Q: The target is a thermonuclease family protein, with this sequence: MKIHSNPILLVAFLSLLATSTAQAFTVEVRRVHDGDTIQVLSDTLPMPLANMAVRLRGIDTPELAGKCPAEKAKAKLATAYLKGLVKQGDVLTLNNPKWDKYGGRIDADVTWRDVDLAQAMIAAGYAVPYFGKGAKNDWCAP

The starting nanobody, numbered sequentially rather than by an antibody scheme, is: QVQLVESGGGLVQVGGSLRLSCVVSGSVSNILSMGWYRQAPGKRREMVADILLNGYTIYAGSVKGRFTISRDNAKKTSYLQMNNVKPEDTGVYYCRLVLYTSYWGQGTQVTVSS

Here is the predicted structure of the unmutated complex.
């Protein structure tokens, strides 16, 4: 004698609460271009989009083609410092990536391991905070 | 809590050598780099040398080939070997430690005399 229990199928609608997470993805370092720009390869985008330049958001760094010898020298040191931190083949996490309408690059909050790279450049003295408004730092000032 | 103490400064003749040491005391983690800066009278503090976590070294152009930075991780110490010193190397030399933020030593005087 088989006992058939008819369980009232409580169809709990499991509402999959889609948690909104900040957009992030990983890229591989190809080379450091300068103190705020890294050439990378995405493993999630098709060519040629897989090759991209990533700019460290929220900082200003001296320019390699700067207007004075002091700025050019500081730019070489800033570039060397970033090259010393990240190596070809290292993985970067790009948080909140955004197309840079002025430079044709991707602006992002960039993490290498557990290090915010923009903050590392500031802490090392090779960058100042800058969010796109007001006068840029005068790297030629004494 | 974190303190940096420089030593080894003093008087050195032109063309001579001097070795600076910087000892880190206190509990630190996630060091990115250790470095040396200098400030001559009437000038701004300038970078001299950096040594990064992986041993990568960076030098200001004015000291490259004459100065060597090194570190001893077990002793939490960085060294600046200053060779063939010039009058323009005179100044106060500061040790710097970089992690999430940065820390400075109080400085040690180097005076190059003829």
């Amino acid at each position: 004698m088989k006992i058939h229990s008819n369980p009232i199928l409580l169809v709990a609608f499991l509402s999959l609460l889609a948690t909104s997470t900040a957009q992030a993805f990983t890229v591989e370092v190809r080379r450091v271009h300068d103190g705020d720009t890294i050439q990378v390869l995405s493993d999630t985008l098709p060519m040629p989009l897989a090759n991209m330049a990533v700019r460290l958001r929220g900082i200003d760094t001296p320019e390699l083609a700067g207007k004075c010898p002091a700025e050019k020298a500081k730019a070489k040191l800033a570039t060397a410092y970033l090259k010393g931190l990240v190596k070809q083949g290292d993985v970067l996490t790009l948080n909140n990536p955004k197309w840079d309408k002025y430079g044709g690059r991707i602006d992002a909050d960039v993490t290498w391991r557990d290090v915010d790279l923009a903050q590392a450049m500031i802490a090392a003295g090779y960058a100042v905070p800058y969010f796109g408004k007001g006068a840029k730092n005068d790297w030629c000032a004494p | 809590q974190v303190q940096l103490v420089e030593s080894g400064g003093g008087l050195v003749q032109v063309g001579g050598s001097l070795r600076l040491s910087c000892v880190v005391s206190g509990s630190v983690s996630n060091i990115l780099s250790m470095g040396w800066y200098r400030q001559a009278p009437g000038k701004r503090r300038e970078m001299v040398a950096d040594i990064l976590l992986n041993g990568y070294t960076i030098y200001a152009g004015s000291v490259k080939g004459r100065f060597t930075i090194s570190r001893d991780n077990a002793k939490k110490t960085s060294y600046l070997q200053m060779n063939n010193v010039k009058p323009e190397d005179t100044g106060v030399y500061y040790c710097r430690l970089v992690l999430y933020t940065s820390y400075w030593g109080q400085g040690t005087q180097v005076t190059v005399s003829s």

All structures and binding changes discussed here are computed predictions, not laboratory observations.

The first step combines S33V, Y56I and Y100N in the binder. What happens?

A: Binder S33 hydrogen-bonds to and rests against target Y81, Y56 lies on target G84, and the backbone of Y100 bonds to target Q119. Together, the substitutions are expected to reduce affinity sharply. No reliable binding pose emerges, and the loss cannot be assigned to any one of them. The starting design remains the template, the best design so far and the basis for the next step.

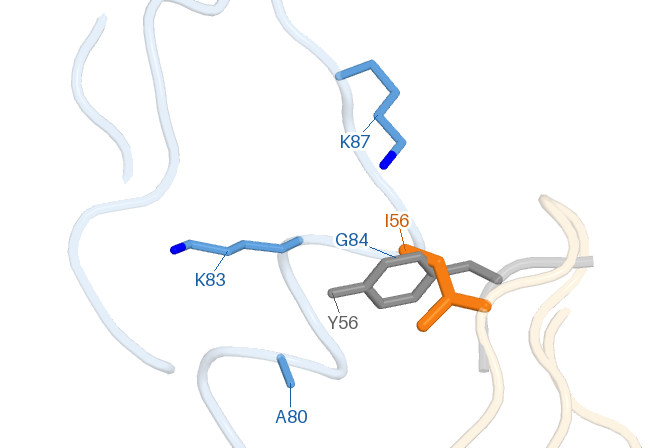
Binder Y56I near target A80, K83, G84 and K87, with the old side chain gray, the new one orange and target residues blue. In every panel, a dashed line is a polar contact in that particular model; the text goes by what most predictions agree on, which may be fewer bonds.

Q: What about I58V alone?

A: I58, in CDR2, sits against A80 and Y81 on a target helix. Valine here is expected to reduce affinity greatly, and the binder can no longer be placed with confidence. Valine is just one carbon smaller, which suggests that this position needs enough reach to meet the helix.

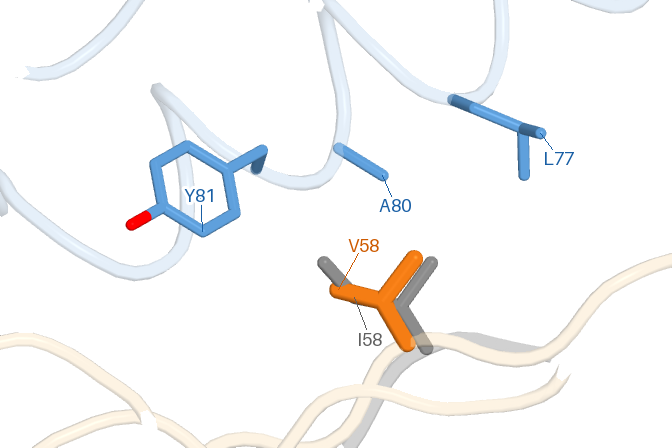
Binder I58V beside target L77, A80 and Y81.

Q: How do D50F, Y56G and T101S fare together?

A: Binder D50 hydrogen-bonds to target Y126, Y56 covers target G84, and T101 only grazes target A123. A large reduction in affinity is expected, with no dependable pose. Swapping a small carboxylate for a bulky ring could disturb the fit, as could a flexible glycine, but this step does not separate the effects.

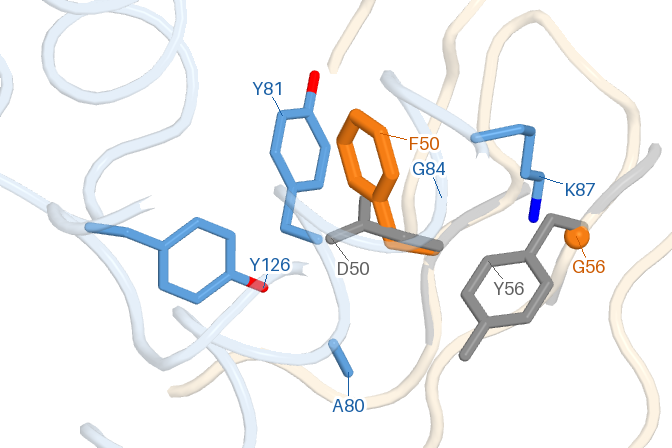
D50F and Y56G overlaid on the template's pose, near target Y81, G84 and Y126.

Q: And T101S by itself?

A: This removes a methyl group from the CDR3 threonine that brushes target A123. It is expected to reduce affinity. The serine makes no lasting contact with the target, though the original contact is so faint that it hardly explains the loss.

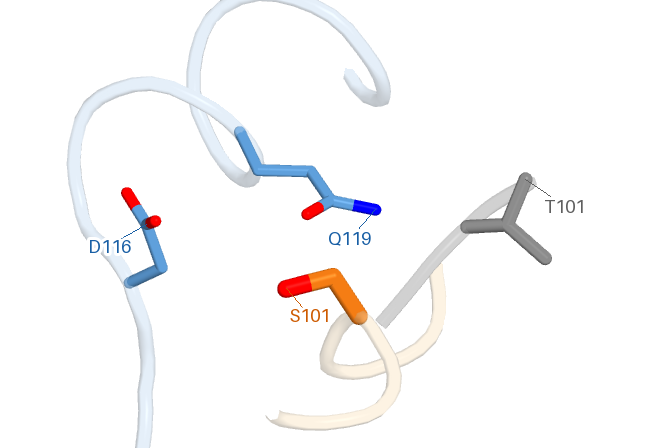
T101S near target D116 and Q119, with the old binder overlaid on the new pose.

Q: What does L32F do?

A: L32, in CDR1, nestles against the nonpolar target residues V115 and A120. Phenylalanine is expected to reduce affinity severely, and no convincing complex is predicted. Both side chains are hydrophobic, so the likely trouble is the size and rigidity of the ring.

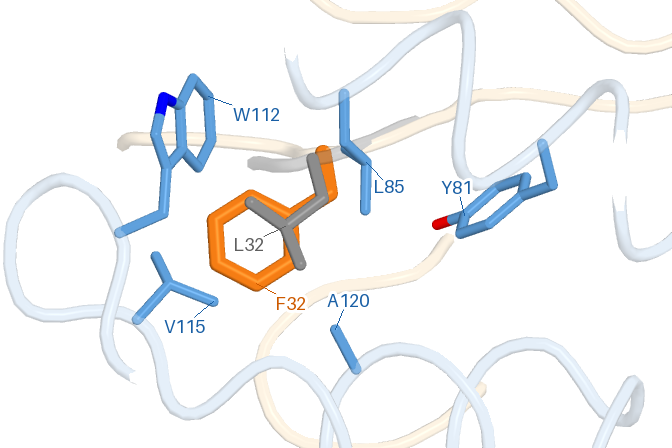
Binder L32F among target Y81, L85, W112, V115 and A120.

Q: Suppose the step is S33M, L52Y and R96I?

A: Binder S33 bonds to target Y81, while L52 lies across target Y81, G84 and L85. Binder R96 touches target A124 and hydrogen-bonds to the backbone of A123 and A124. This set is expected to reduce affinity markedly, leaving the pose uncertain. Isoleucine cannot reproduce arginine's side-chain hydrogen bonds, and the two enlarged residues may crowd the helix; any of these could contribute.

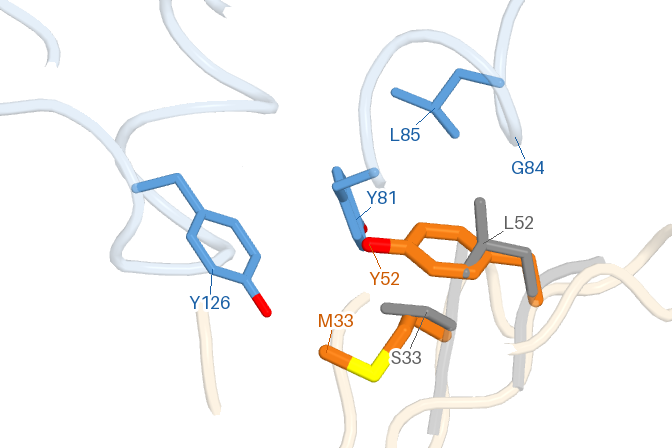
L52Y and S33M placed on the template's pose, with target Y81, G84, L85 and Y126.

Q: What is predicted for D50I?

A: D50 is the binder's hydrogen-bond partner for target Y126. The substitution is expected to reduce affinity steeply. There is no trustworthy pose to inspect, but a branched, nonpolar side chain probably suits the space beside a tyrosine hydroxyl poorly.

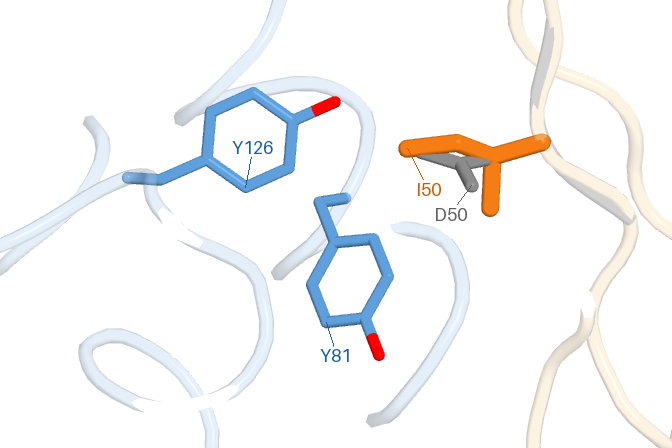
D50I superimposed on the template's pose, beside target Y81 and Y126.

Q: How about L32N, I58V and Y100S?

A: Binder L32 contacts target V115 and A120, I58 contacts target A80 and Y81, and Y100 bonds through its backbone to target Q119. The expected result is greatly reduced affinity, without a well-defined pose. I58V is damaging on its own and could account for this, so little can be concluded about the other two.

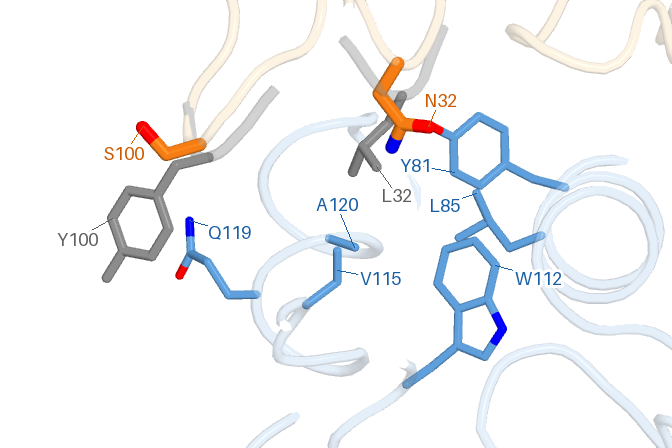
L32N and Y100S laid over the template's pose, near target L85, V115, Q119 and A120.

Q: What follows from Y56F?

A: This takes the hydroxyl off the binder ring that lies on target G84. Affinity is expected to stay about the same. Phenylalanine keeps that contact, so the hydroxyl seems dispensable. Binder S102 also gains a hydrogen bond to the backbone of target A123, with no clear benefit, and the template keeps Y56.

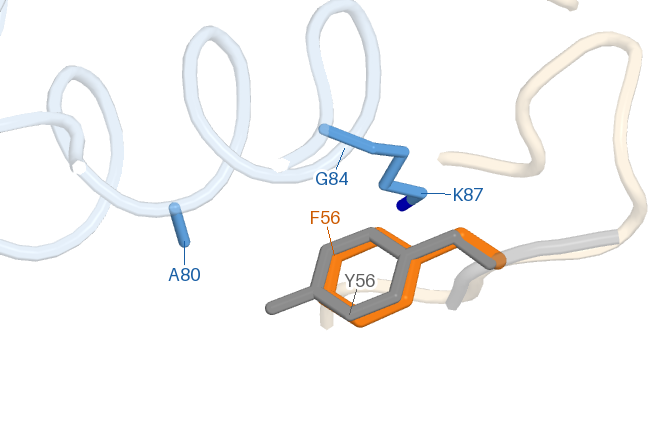
Binder Y56F next to target A80, G84 and K87.

Q: And D50N with Y56L and Y100Q?

A: The original residues meet target Y126, G84 and Q119, respectively. Replacing them together is expected to reduce affinity strongly. The binder's placement is unresolved; losing the charge at its position 50 might matter, but that change is not isolated here.

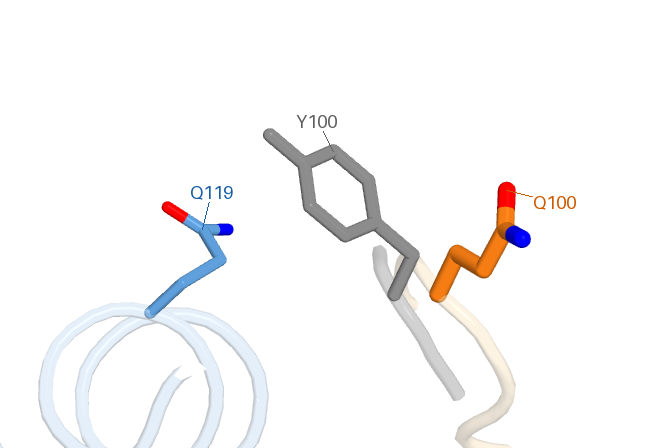
Y100Q overlaid on the template's pose, beside target Q119.

Q: What happens with L52I?

A: Binder L52, in CDR2, spans target Y81, G84 and L85, and isoleucine moves its branch point closer to the backbone. This is expected to enhance affinity, and the variant becomes the template.

I52 keeps the same partners. Binder L53 now reaches target W112, and N54 settles against target G84 with a backbone-to-backbone hydrogen bond. Meanwhile, binder Y37 and D50 lose their bonds to target A124 and Y126, and binder V98 loses contact with A124. Better seating of CDR2 plausibly outweighs those losses. It also suggests that D50I costs more than just a hydrogen bond.

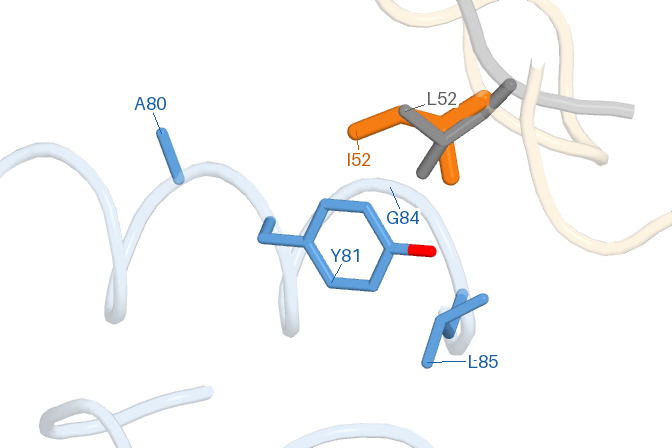
Binder L52I against target A80, Y81, G84 and L85.

Q: On that template, what do I58L, R96K and Y100S do?

A: Binder I58 rests on target A80 and Y81, R96 touches target A124 and bonds to its backbone, and Y100 leans on target Q119 while bonding to it through the binder backbone. The combination is expected to enhance affinity, so all three substitutions join the template.

L58 retains both helix contacts, K96 bonds to the backbone of target A123 as well as A124, and S100 only skims target Q119 and A123. Binder D50 regains its bond to target Y126, and V98 its contact with target A124. Leucine preserves nonpolar bulk and lysine preserves a charged hydrogen-bond donor, perhaps with a better fit, but no single substitution can take the credit.

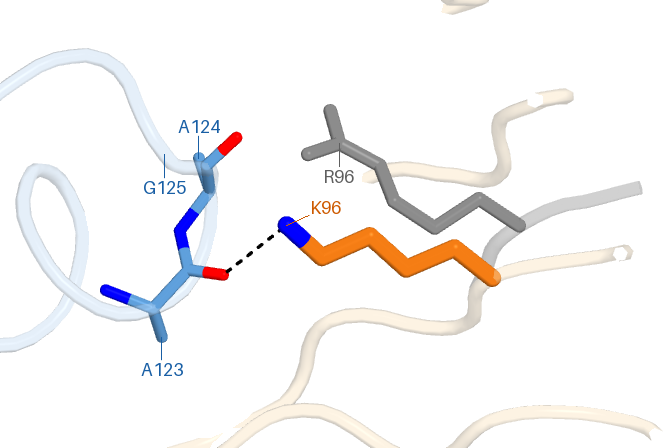
Binder R96K near target A123, A124 and G125.

Q: What comes of I52P, N54F and Y56Q?

A: Binder I52 contacts target Y81, G84 and L85. Binder N54 hydrogen-bonds to the backbone of G84 and L85 and, like binder Y56, lies against G84. This step is expected to reduce affinity substantially, so the template stands.

P52 no longer reaches target L85, and Q56 has no stable contact. F54 keeps the backbone-to-backbone bond and touches target G84, L85, K87 and W112, but lacks asparagine's side-chain bonds. Binder D50 also gains contact with target Y81. The added contacts apparently do not compensate, possibly because proline distorts CDR2, though the causes are entangled.

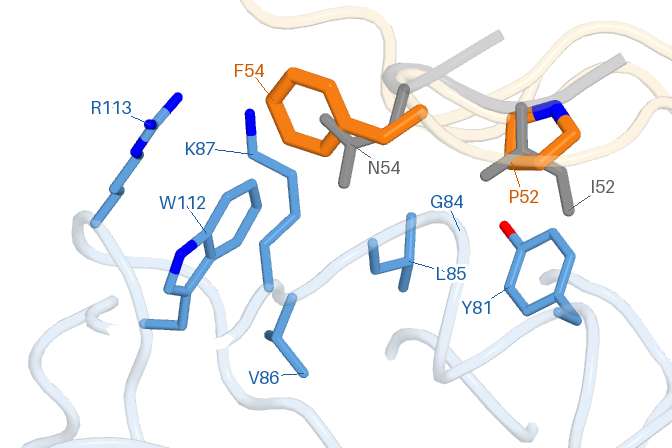
Binder N54F and I52P with target Y81, G84, L85, K87 and W112.

Q: How does Y56T fare?

A: It puts a small polar residue in place of the ring covering target G84. Enhanced affinity is expected, and T56 is carried into the template. Threonine has no persistent target contact, and binder N54 loses its side-chain bonds to the backbone of target G84 and L85, so the contacts do not explain the gain. Threonine may support the local backbone shape. The earlier isoleucine, glycine, leucine and glutamine variants all include other substitutions, so they cannot test that idea.

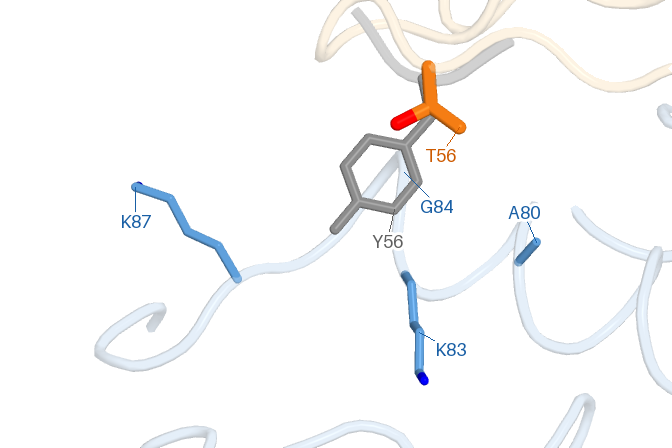
Binder Y56T near target A80, K83, G84 and K87.

Q: What about L53V?

A: Binder L53 leans on W112 in a target loop. Shortening it is expected to leave affinity essentially unchanged, and the template retains leucine. V53 touches target L85 instead, while binder N54 loses its backbone bond to target G84. One nonpolar contact may roughly stand in for another.

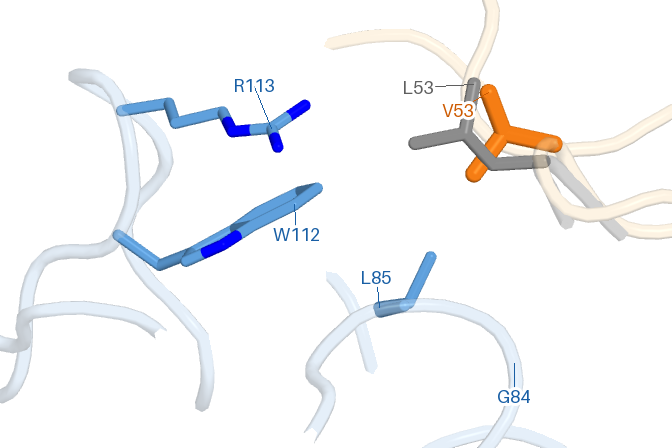
Binder L53V among target G84, L85, W112 and R113.

Q: What is the effect of L58H?

A: In the current template, L58 fits against target L77, A80 and Y81. Histidine is expected to reduce affinity by a wide margin and is not kept. It touches L77 and A80 but loses Y81, and binder Y37 loses its bond to the backbone of target A124. A flat, polar ring probably matches this hydrophobic patch less well than leucine does.

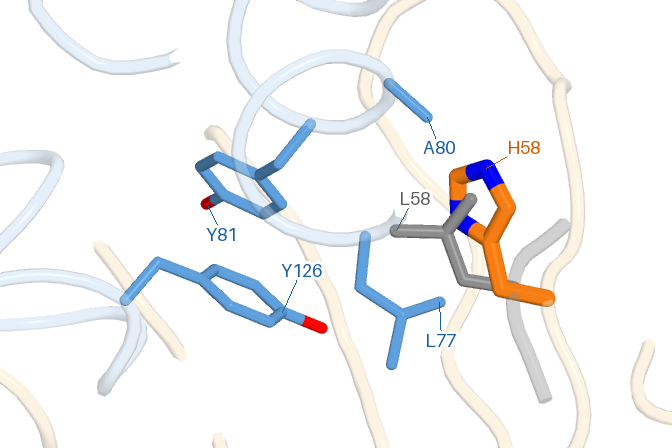
Binder L58H beside target L77, A80, Y81 and Y126.

Q: And L32T?

A: Binder L32 now sits against target L85 and V115. Threonine is expected to reduce affinity heavily, so leucine stays. T32 keeps both contacts and even adds a hydrogen bond to target Y81, so its partners alone do not account for the result. A shorter, more polar side chain may fill the space poorly and cost more to remove from water.

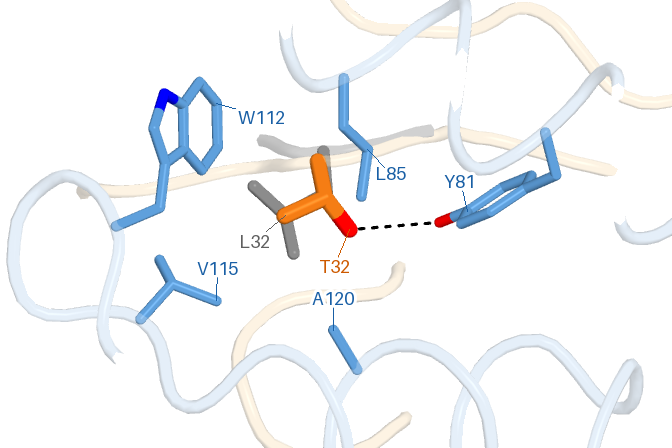
Binder L32T surrounded by target Y81, L85, W112, V115 and A120.

Q: Which design is best overall?

A: It is the template carrying L52I, Y56T, I58L, R96K and Y100S. Together these are expected to enhance affinity greatly over the start, and the interface is predicted with confidence.

Its sequence is: QVQLVESGGGLVQVGGSLRLSCVVSGSVSNILSMGWYRQAPGKRREMVADIILNGTTLYAGSVKGRFTISRDNAKKTSYLQMNNVKPEDTGVYYCKLVLSTSYWGQGTQVTVSS

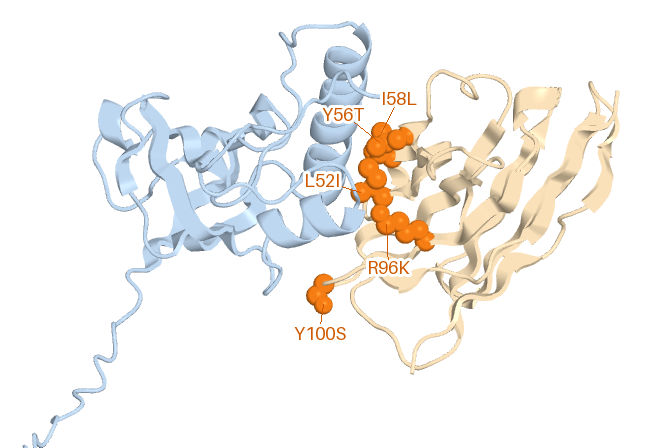
The whole final complex, with the target pale blue, the binder pale orange and side chains that differ from the start as orange spheres.

Q: What does this target want from a binder?

A: The predictions favor medium-sized aliphatic side chains along the target helix bearing L77 to L85. Binder L58 covers target L77, A80 and Y81; binder I52 covers target Y81, G84 and L85; and binder L32 bridges target L85 and V115. Shape appears to matter closely, since even exchanging leucine for isoleucine at binder position 52 enhances predicted affinity.

Polar groups complete the modelled interface. Binder S33 and D50 bond to target Y81 and Y126, while binder K96 bonds to the target backbone at A123 and A124, where binder V98 adds nonpolar contact. Framework Y37 and R44 bond to the backbone of target A124 and P142. Among these binder positions, only 50 is changed on its own, with aspartate strongly favored over isoleucine.

There is more freedom at binder position 53, which accepts leucine or valine. Positions 56 and 100 need no aromatic ring: threonine is favored at 56, and serine at 100 is compatible with the best design.

The predictions argue against phenylalanine or threonine at binder position 32, valine or histidine at 58, isoleucine at 50 and, less strongly, serine at 101. They favor a close nonpolar fit over simply adding contacts or hydrogen bonds.